# Mutating an antibody Fv against a HipA N-terminal subdomain 1 protein

The target was a HipA N-terminal subdomain 1 domain-containing protein from Alphaproteobacteria, possibly a single domain of the full protein.

Target sequence: MHRRELLTTTANPDARHDYLVELSGEPAPGTRLTLRYVPDRLIAKPDGFAAYLASAPTDGTLEGLALSTLDDVNNELVPRWAEVTAERSSPVPHRVLVEDRQPNWDNPHLFSRMKRI

Starting Fv: VH: EVQLQESGPSLVKPSQTLSLTCSVTGDSISDNRWSWIRKFPGNKLEYMGYIFVAGYTLYHPSLKSRISITRDTSKNQYYLQLNSVTTEDTATYYCASYYDGVWGAGTTVTVSS VL: DIVLTQSPATLSVTPGDSVSLSCRASQSVSDYLHWYQQKSHESPRLLIKYTNELASGIPSRFSGSGSGTDFTLSINSVETEDFGMYFCQQNYRILNTFGGGTKLEIK

The site combined helical residues (Arg4, Glu5, Asp71, Asp72, Asn74, Asn75, Glu76), strand residues (Ala11, Leu42) and loop residues (His2, Asp40, Arg41, Val78). All structures and binding outcomes were computed, not measured.

Numbering is sequential along each chain. Binder residues carry a VH or VL prefix, and unprefixed residues belong to the target. Each variant was built on the current lead, initially the starting Fv, and compared with it.

## VL Tyr50→Glu

VL Tyr50→Glu sharply decreased predicted affinity. In CDR-L2, the tyrosine had rested against His2 and hydrogen-bonded to Glu5, whereas the variant could not be placed reliably. Glutamate probably failed by removing the ring and bringing negative charge near Glu5. The starting Fv remained the lead.

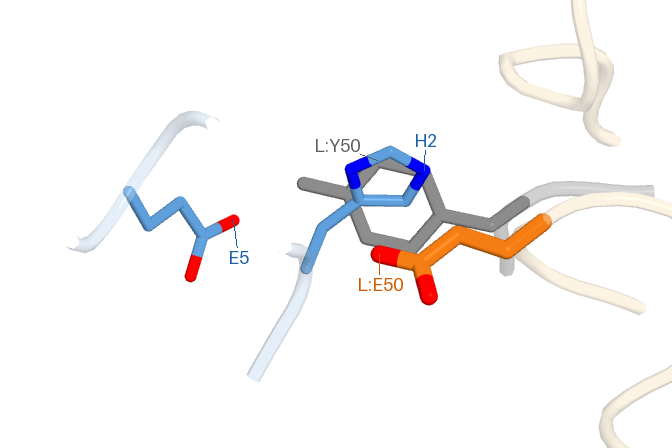
VL Tyr50→Glu is shown with His2 and Glu5, the old side chain in gray, the new in orange and target residues in blue. These views use one predicted model apiece and draw its polar contacts as dashes; the discussion ignores those that don't recur across predictions.

## VH Arg33→His, VH Tyr56→Trp and VL Tyr50→Ile

This variant looked like a far worse binder in the prediction and was dropped. VH Arg33 (CDR-H1) had formed a salt bridge with Glu76 and a hydrogen bond to the Asn75 backbone, while VH Tyr56 (CDR-H2) lay against Arg41 and Val78. No dependable binding mode emerged. Histidine is shorter than arginine and mostly neutral, and isoleucine lacks the VL Tyr50 hydroxyl, but the individual effects could not be separated.

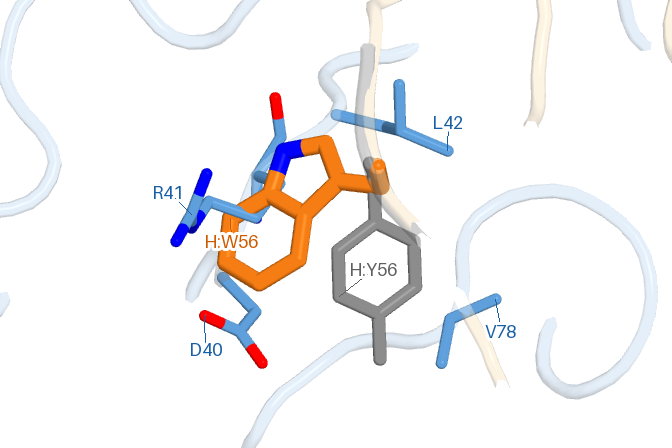
VH Tyr56→Trp is overlaid on the earlier pose, with Asp40, Arg41, Leu42 and Val78.

## VH Leu58→Ile

Applied to the current lead, VH Leu58→Ile was predicted to disfavor binding and was not kept. This CDR-H2 leucine had no consistent target contact, and the variant's placement was uncertain, so contacts did not explain the loss.

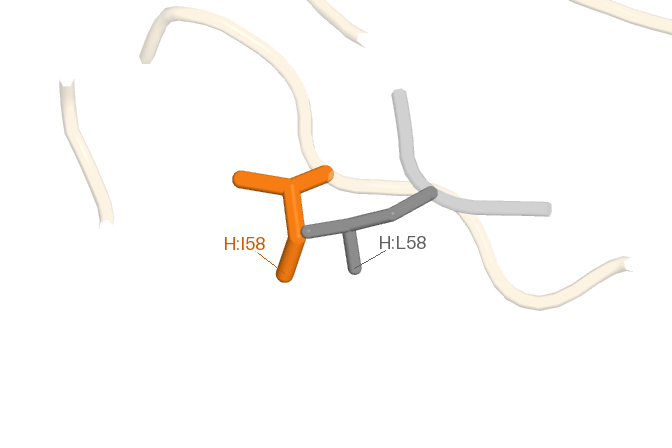
VH Leu58→Ile is shown, with no target residue close enough to draw.

## VH Ala54→Val, VH Thr57→Ser and VL Tyr92→Asn

This combination was probably a better binder, as modelled, and became the current lead. In CDR-H2, VH Ala54 had touched only Ala11, but valine also reached Thr10 and Leu42. VH Leu58 settled against Val78, while VH position 57 made no regular contact before or after.

In CDR-L3, VL Asn92 kept the backbone hydrogen bond to Asn75 but gave up the tyrosine's bond to Asp71. VL Ile94 also lost its backbone bond to Asn75. Better nonpolar packing may have outweighed these losses, though no mutation was tested alone.

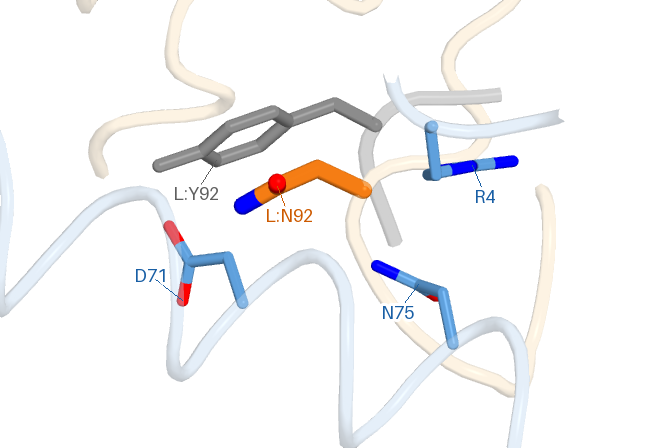
VL Tyr92→Asn is shown with Arg4, Asp71 and Asn75.

## VH Arg33→His, VH Val54→Leu and VH Tyr99→Asn

Together these mutations greatly reduced predicted affinity and were discarded. VH Tyr99 (CDR-H3) had lain against Glu5 and Glu76, hydrogen-bonding to the latter. The variant had no trustworthy pose. Losing both the arginine and the tyrosine plausibly left Glu76 without partners, and the effect of the larger leucine near Ala11 remained unknown.

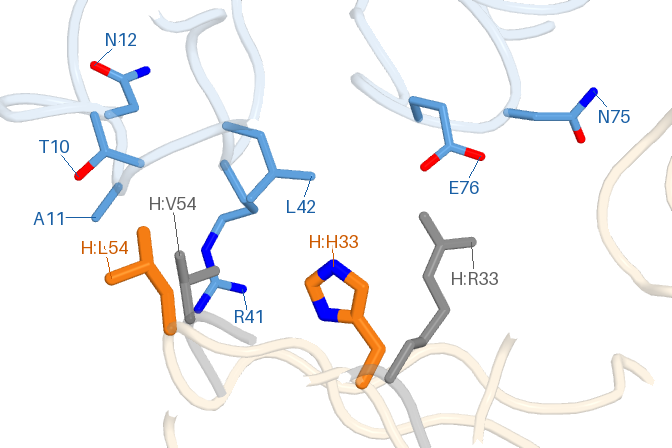
VH Val54→Leu and VH Arg33→His are overlaid on the earlier pose, with Thr10, Ala11, Asn12, Arg41, Leu42, Asn75 and Glu76.

## VH Val53→Ser

The VH Val53→Ser variant looked like a better binder computationally and took over as lead. The CDR-H2 valine had only grazed Thr9, and serine made no lasting contact. A small polar residue may have suited the loop, but the contacts offered no explanation.

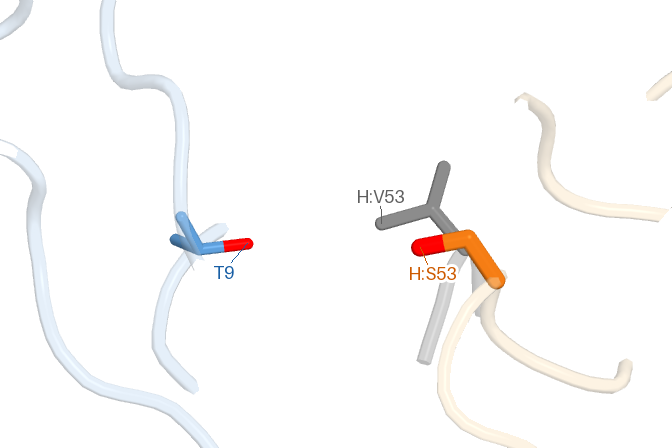
VH Val53→Ser is shown with Thr9.

## VH Phe52→Val

VH Phe52→Val disfavored binding in the model and was not kept. The CDR-H2 ring had packed against Leu42 and Val78, whereas valine only brushed Leu42, and VH Val54 lost its Leu42 contact too. VH Arg33 and VH Tyr99 gained contacts with Glu76, but these apparently could not make up for an underfilled hydrophobic patch.

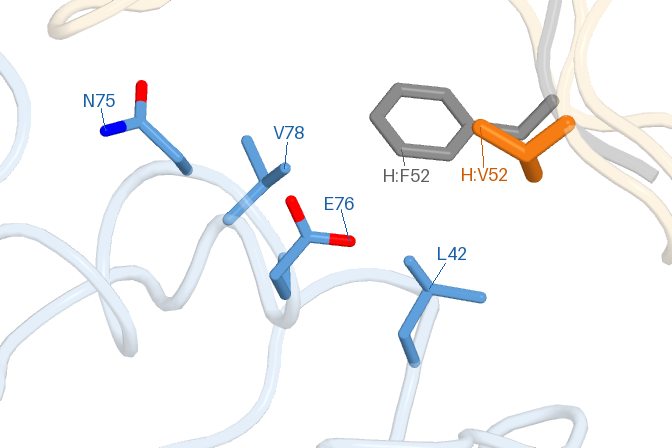
VH Phe52→Val is shown with Leu42, Asn75, Glu76 and Val78.

## VH Tyr56→Met, VH Leu58→Ile and VL Arg93→Lys

These mutations gave a probably better binder, by prediction, and were carried forward. Flexible VH Met56 kept the tyrosine's contacts with Arg41 and Val78 and added Asp40, while VH Val54 gained a backbone hydrogen bond to Arg41. VL Arg93 had bridged to Asp71 in the starting Fv but by now only skimmed Asn75. Lysine restored that salt bridge and packed against Asp71.

VH Ile58 made less contact with Val78 than leucine had. Since it had been unfavorable alone in an earlier background, the other mutations were the likelier source of the gain.

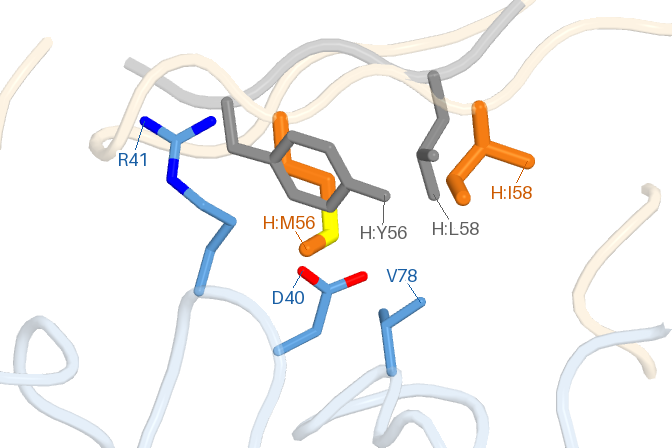
VH Tyr56→Met and VH Leu58→Ile are shown with Asp40, Arg41 and Val78.

## VH Tyr99→Trp, VL Tyr32→Asp and VL Tyr50→Arg

This set lowered predicted affinity severely and was dropped. VH Trp99 packed against Arg4, Glu5 and Glu76 but lacked the tyrosine's hydrogen bonds to Arg4 and Glu76. VL Tyr32 (CDR-L1) had covered His2 and Arg4 and hydrogen-bonded to Asp72. Aspartate formed a salt bridge with Arg4 but sat close to the like-charged Asp72.

VL Arg50 kept contact with His2 but not the bond to Glu5, and VH Arg33 lost its Asn75 bond and ended up near Arg4. Lost hydrogen bonds and charge repulsion probably both contributed.

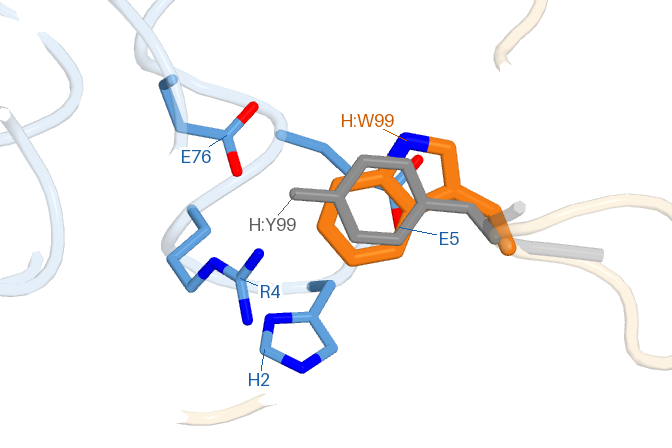
VH Tyr99→Trp is shown with His2, Arg4, Glu5 and Glu76.

## VH Tyr99→Gln, VL Asp31→Glu and VL Asn91→Arg

This variant was modelled as a worse binder, leaving the lead unchanged. VL Glu31 preserved the aspartate's hydrogen bond and packing with His2, and VL Arg91 preserved the backbone bond to Arg4. VH Gln99, however, made only glancing contact with Glu5 and Glu76 and lost the tyrosine's hydrogen bonds, making it the likeliest cause.

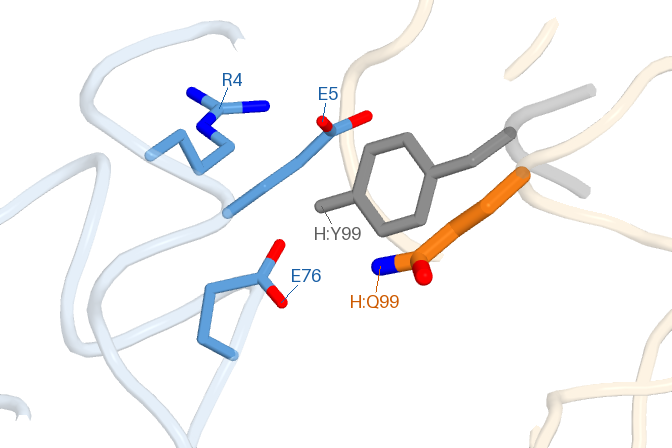
VH Tyr99→Gln is shown with Arg4, Glu5 and Glu76.

## VH Phe52→Trp, VL Tyr50→Phe and VL Glu53→Ser

Applied together, these mutations were predicted to disfavor binding and were not adopted. VH Trp52 still covered Leu42 and Val78, and VL Ser53 lost only a marginal His2 contact. VL Phe50 lay against His2 and Glu5 but could not hydrogen-bond to Glu5. This suggested that the tyrosine hydroxyl mattered, although the bulkier tryptophan may also have contributed.

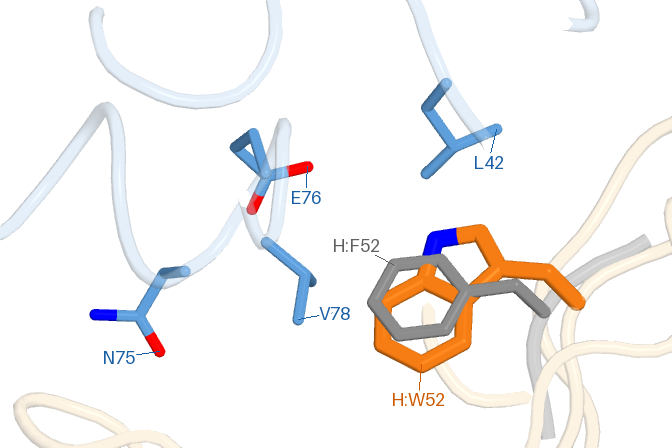
VH Phe52→Trp is shown with Leu42, Asn75, Glu76 and Val78.

## VH Asp31→Ser

VH Asp31→Ser was probably a neutral change for predicted binding, and the lead stood. Neither side chain at this CDR-H1 position engaged the target consistently. VL Lys93 lost its packing against Asp71, apparently at little cost.

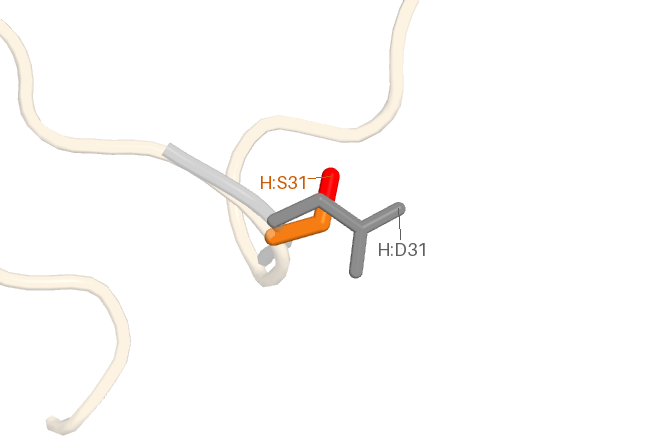
VH Asp31→Ser is shown, with no target residue near enough to draw.

## VH Tyr50→Glu, VL Asp31→Asn and VL Asn92→Ser

These mutations strongly decreased computed affinity and were discarded. VH Tyr50 (CDR-H2) had only brushed Asn75, and glutamate lost even that. VL Asn31 still hydrogen-bonded to His2 but no longer packed against it. VL Ser92 lost the backbone bond to Asn75 and only skimmed Arg4, Asp71 and Asn75. VH Val54 also lost its bond to Arg41. New bonds to Arg4 from VH Tyr98 and VL Asn91 apparently did not offset this broad loosening.

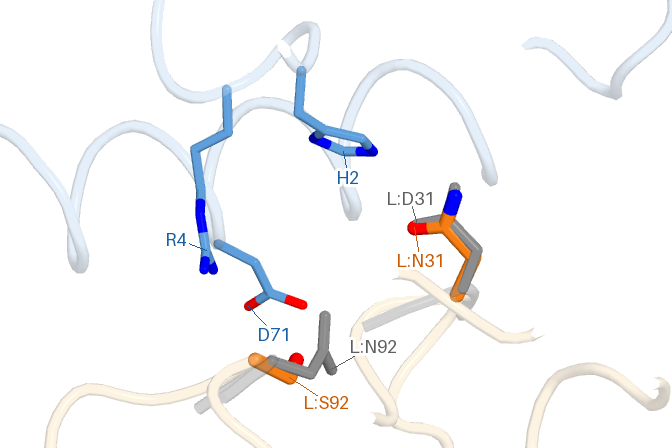
VL Asn92→Ser and VL Asp31→Asn are shown with His2, Arg4 and Asp71.

## VL Tyr50→Met, VL Glu53→Asn and VL Ile94→Phe

This variant looked like a much worse binder in the model and was dropped. VL Met50 stayed against His2 without bonding to Glu5, and VL Asn53 lost the faint His2 contact. VL Ile94 had packed against Val78, but phenylalanine found no stable contact. VL Asp31 also lost its hydrogen bond to His2. A new salt bridge from VL Lys49 to Glu5 seemed insufficient to compensate.

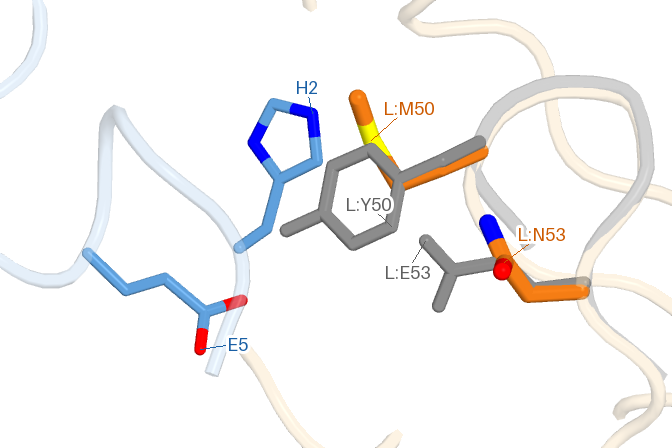
VL Tyr50→Met and VL Glu53→Asn are shown with His2 and Glu5.

## VH Arg33→Asn

VH Arg33→Asn was predicted to disfavor binding heavily and was not kept. Short, neutral asparagine lost both the Glu76 salt bridge and the Asn75 backbone bond, and VL Ile94 slipped off Val78. Together with the histidine variants, this single mutation implied a need for arginine's reach and charge.

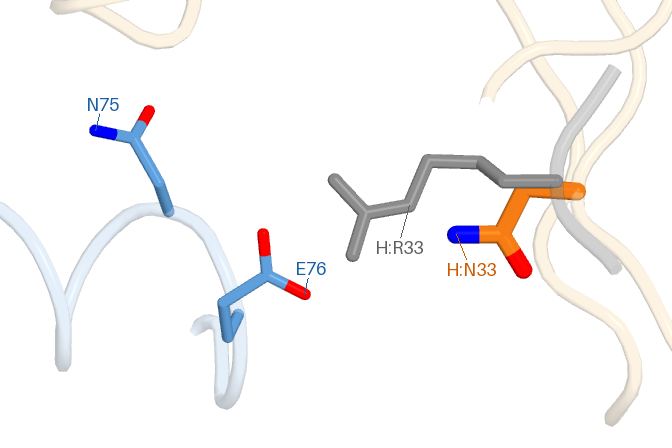
VH Arg33→Asn is shown with Asn75 and Glu76.

## The final design

The best design carried Val53→Ser, Ala54→Val, Tyr56→Met, Thr57→Ser and Leu58→Ile in VH, with Tyr92→Asn and Arg93→Lys in VL. It was predicted to bind far better than the starting Fv, and its interface was modelled with confidence.

Final Fv: VH: EVQLQESGPSLVKPSQTLSLTCSVTGDSISDNRWSWIRKFPGNKLEYMGYIFSVGMSIYHPSLKSRISITRDTSKNQYYLQLNSVTTEDTATYYCASYYDGVWGAGTTVTVSS VL: DIVLTQSPATLSVTPGDSVSLSCRASQSVSDYLHWYQQKSHESPRLLIKYTNELASGIPSRFSGSGSGTDFTLSINSVETEDFGMYFCQQNNKILNTFGGGTKLEIK

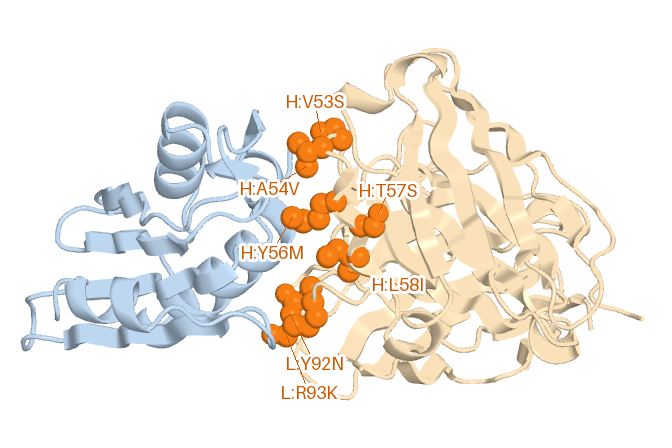
The final complex is shown with the target in pale blue, the binder in pale orange and side chains that differ from the start as orange spheres.

## What this target wants from a binder

The predictions favored a long, positive arginine at VH 33 for Glu76 and Asn75, and tyrosines that both pack and hydrogen-bond at VL 50, VH 99 and VL 32. Every variant replacing any of these fared worse, although only VH 33 and VL 50 were tested singly.

Around Ala11, Arg41, Leu42 and Val78, the models favored nonpolar side chains: VH Phe52, VH Val54, VH Met56 and VL Ile94. At nearby VH 53, serine was preferred to valine. The best design also paired VL Lys93 with Asp71, VL Asp31 with His2, and backbone bonds at VL Asn91 and VL Asn92 with Arg4 and Asn75, respectively.

The predictions argued against shrinking VH Phe52 or VH Arg33, giving up the tyrosine hydroxyls, or placing acidic side chains beside Glu5 or Asp72.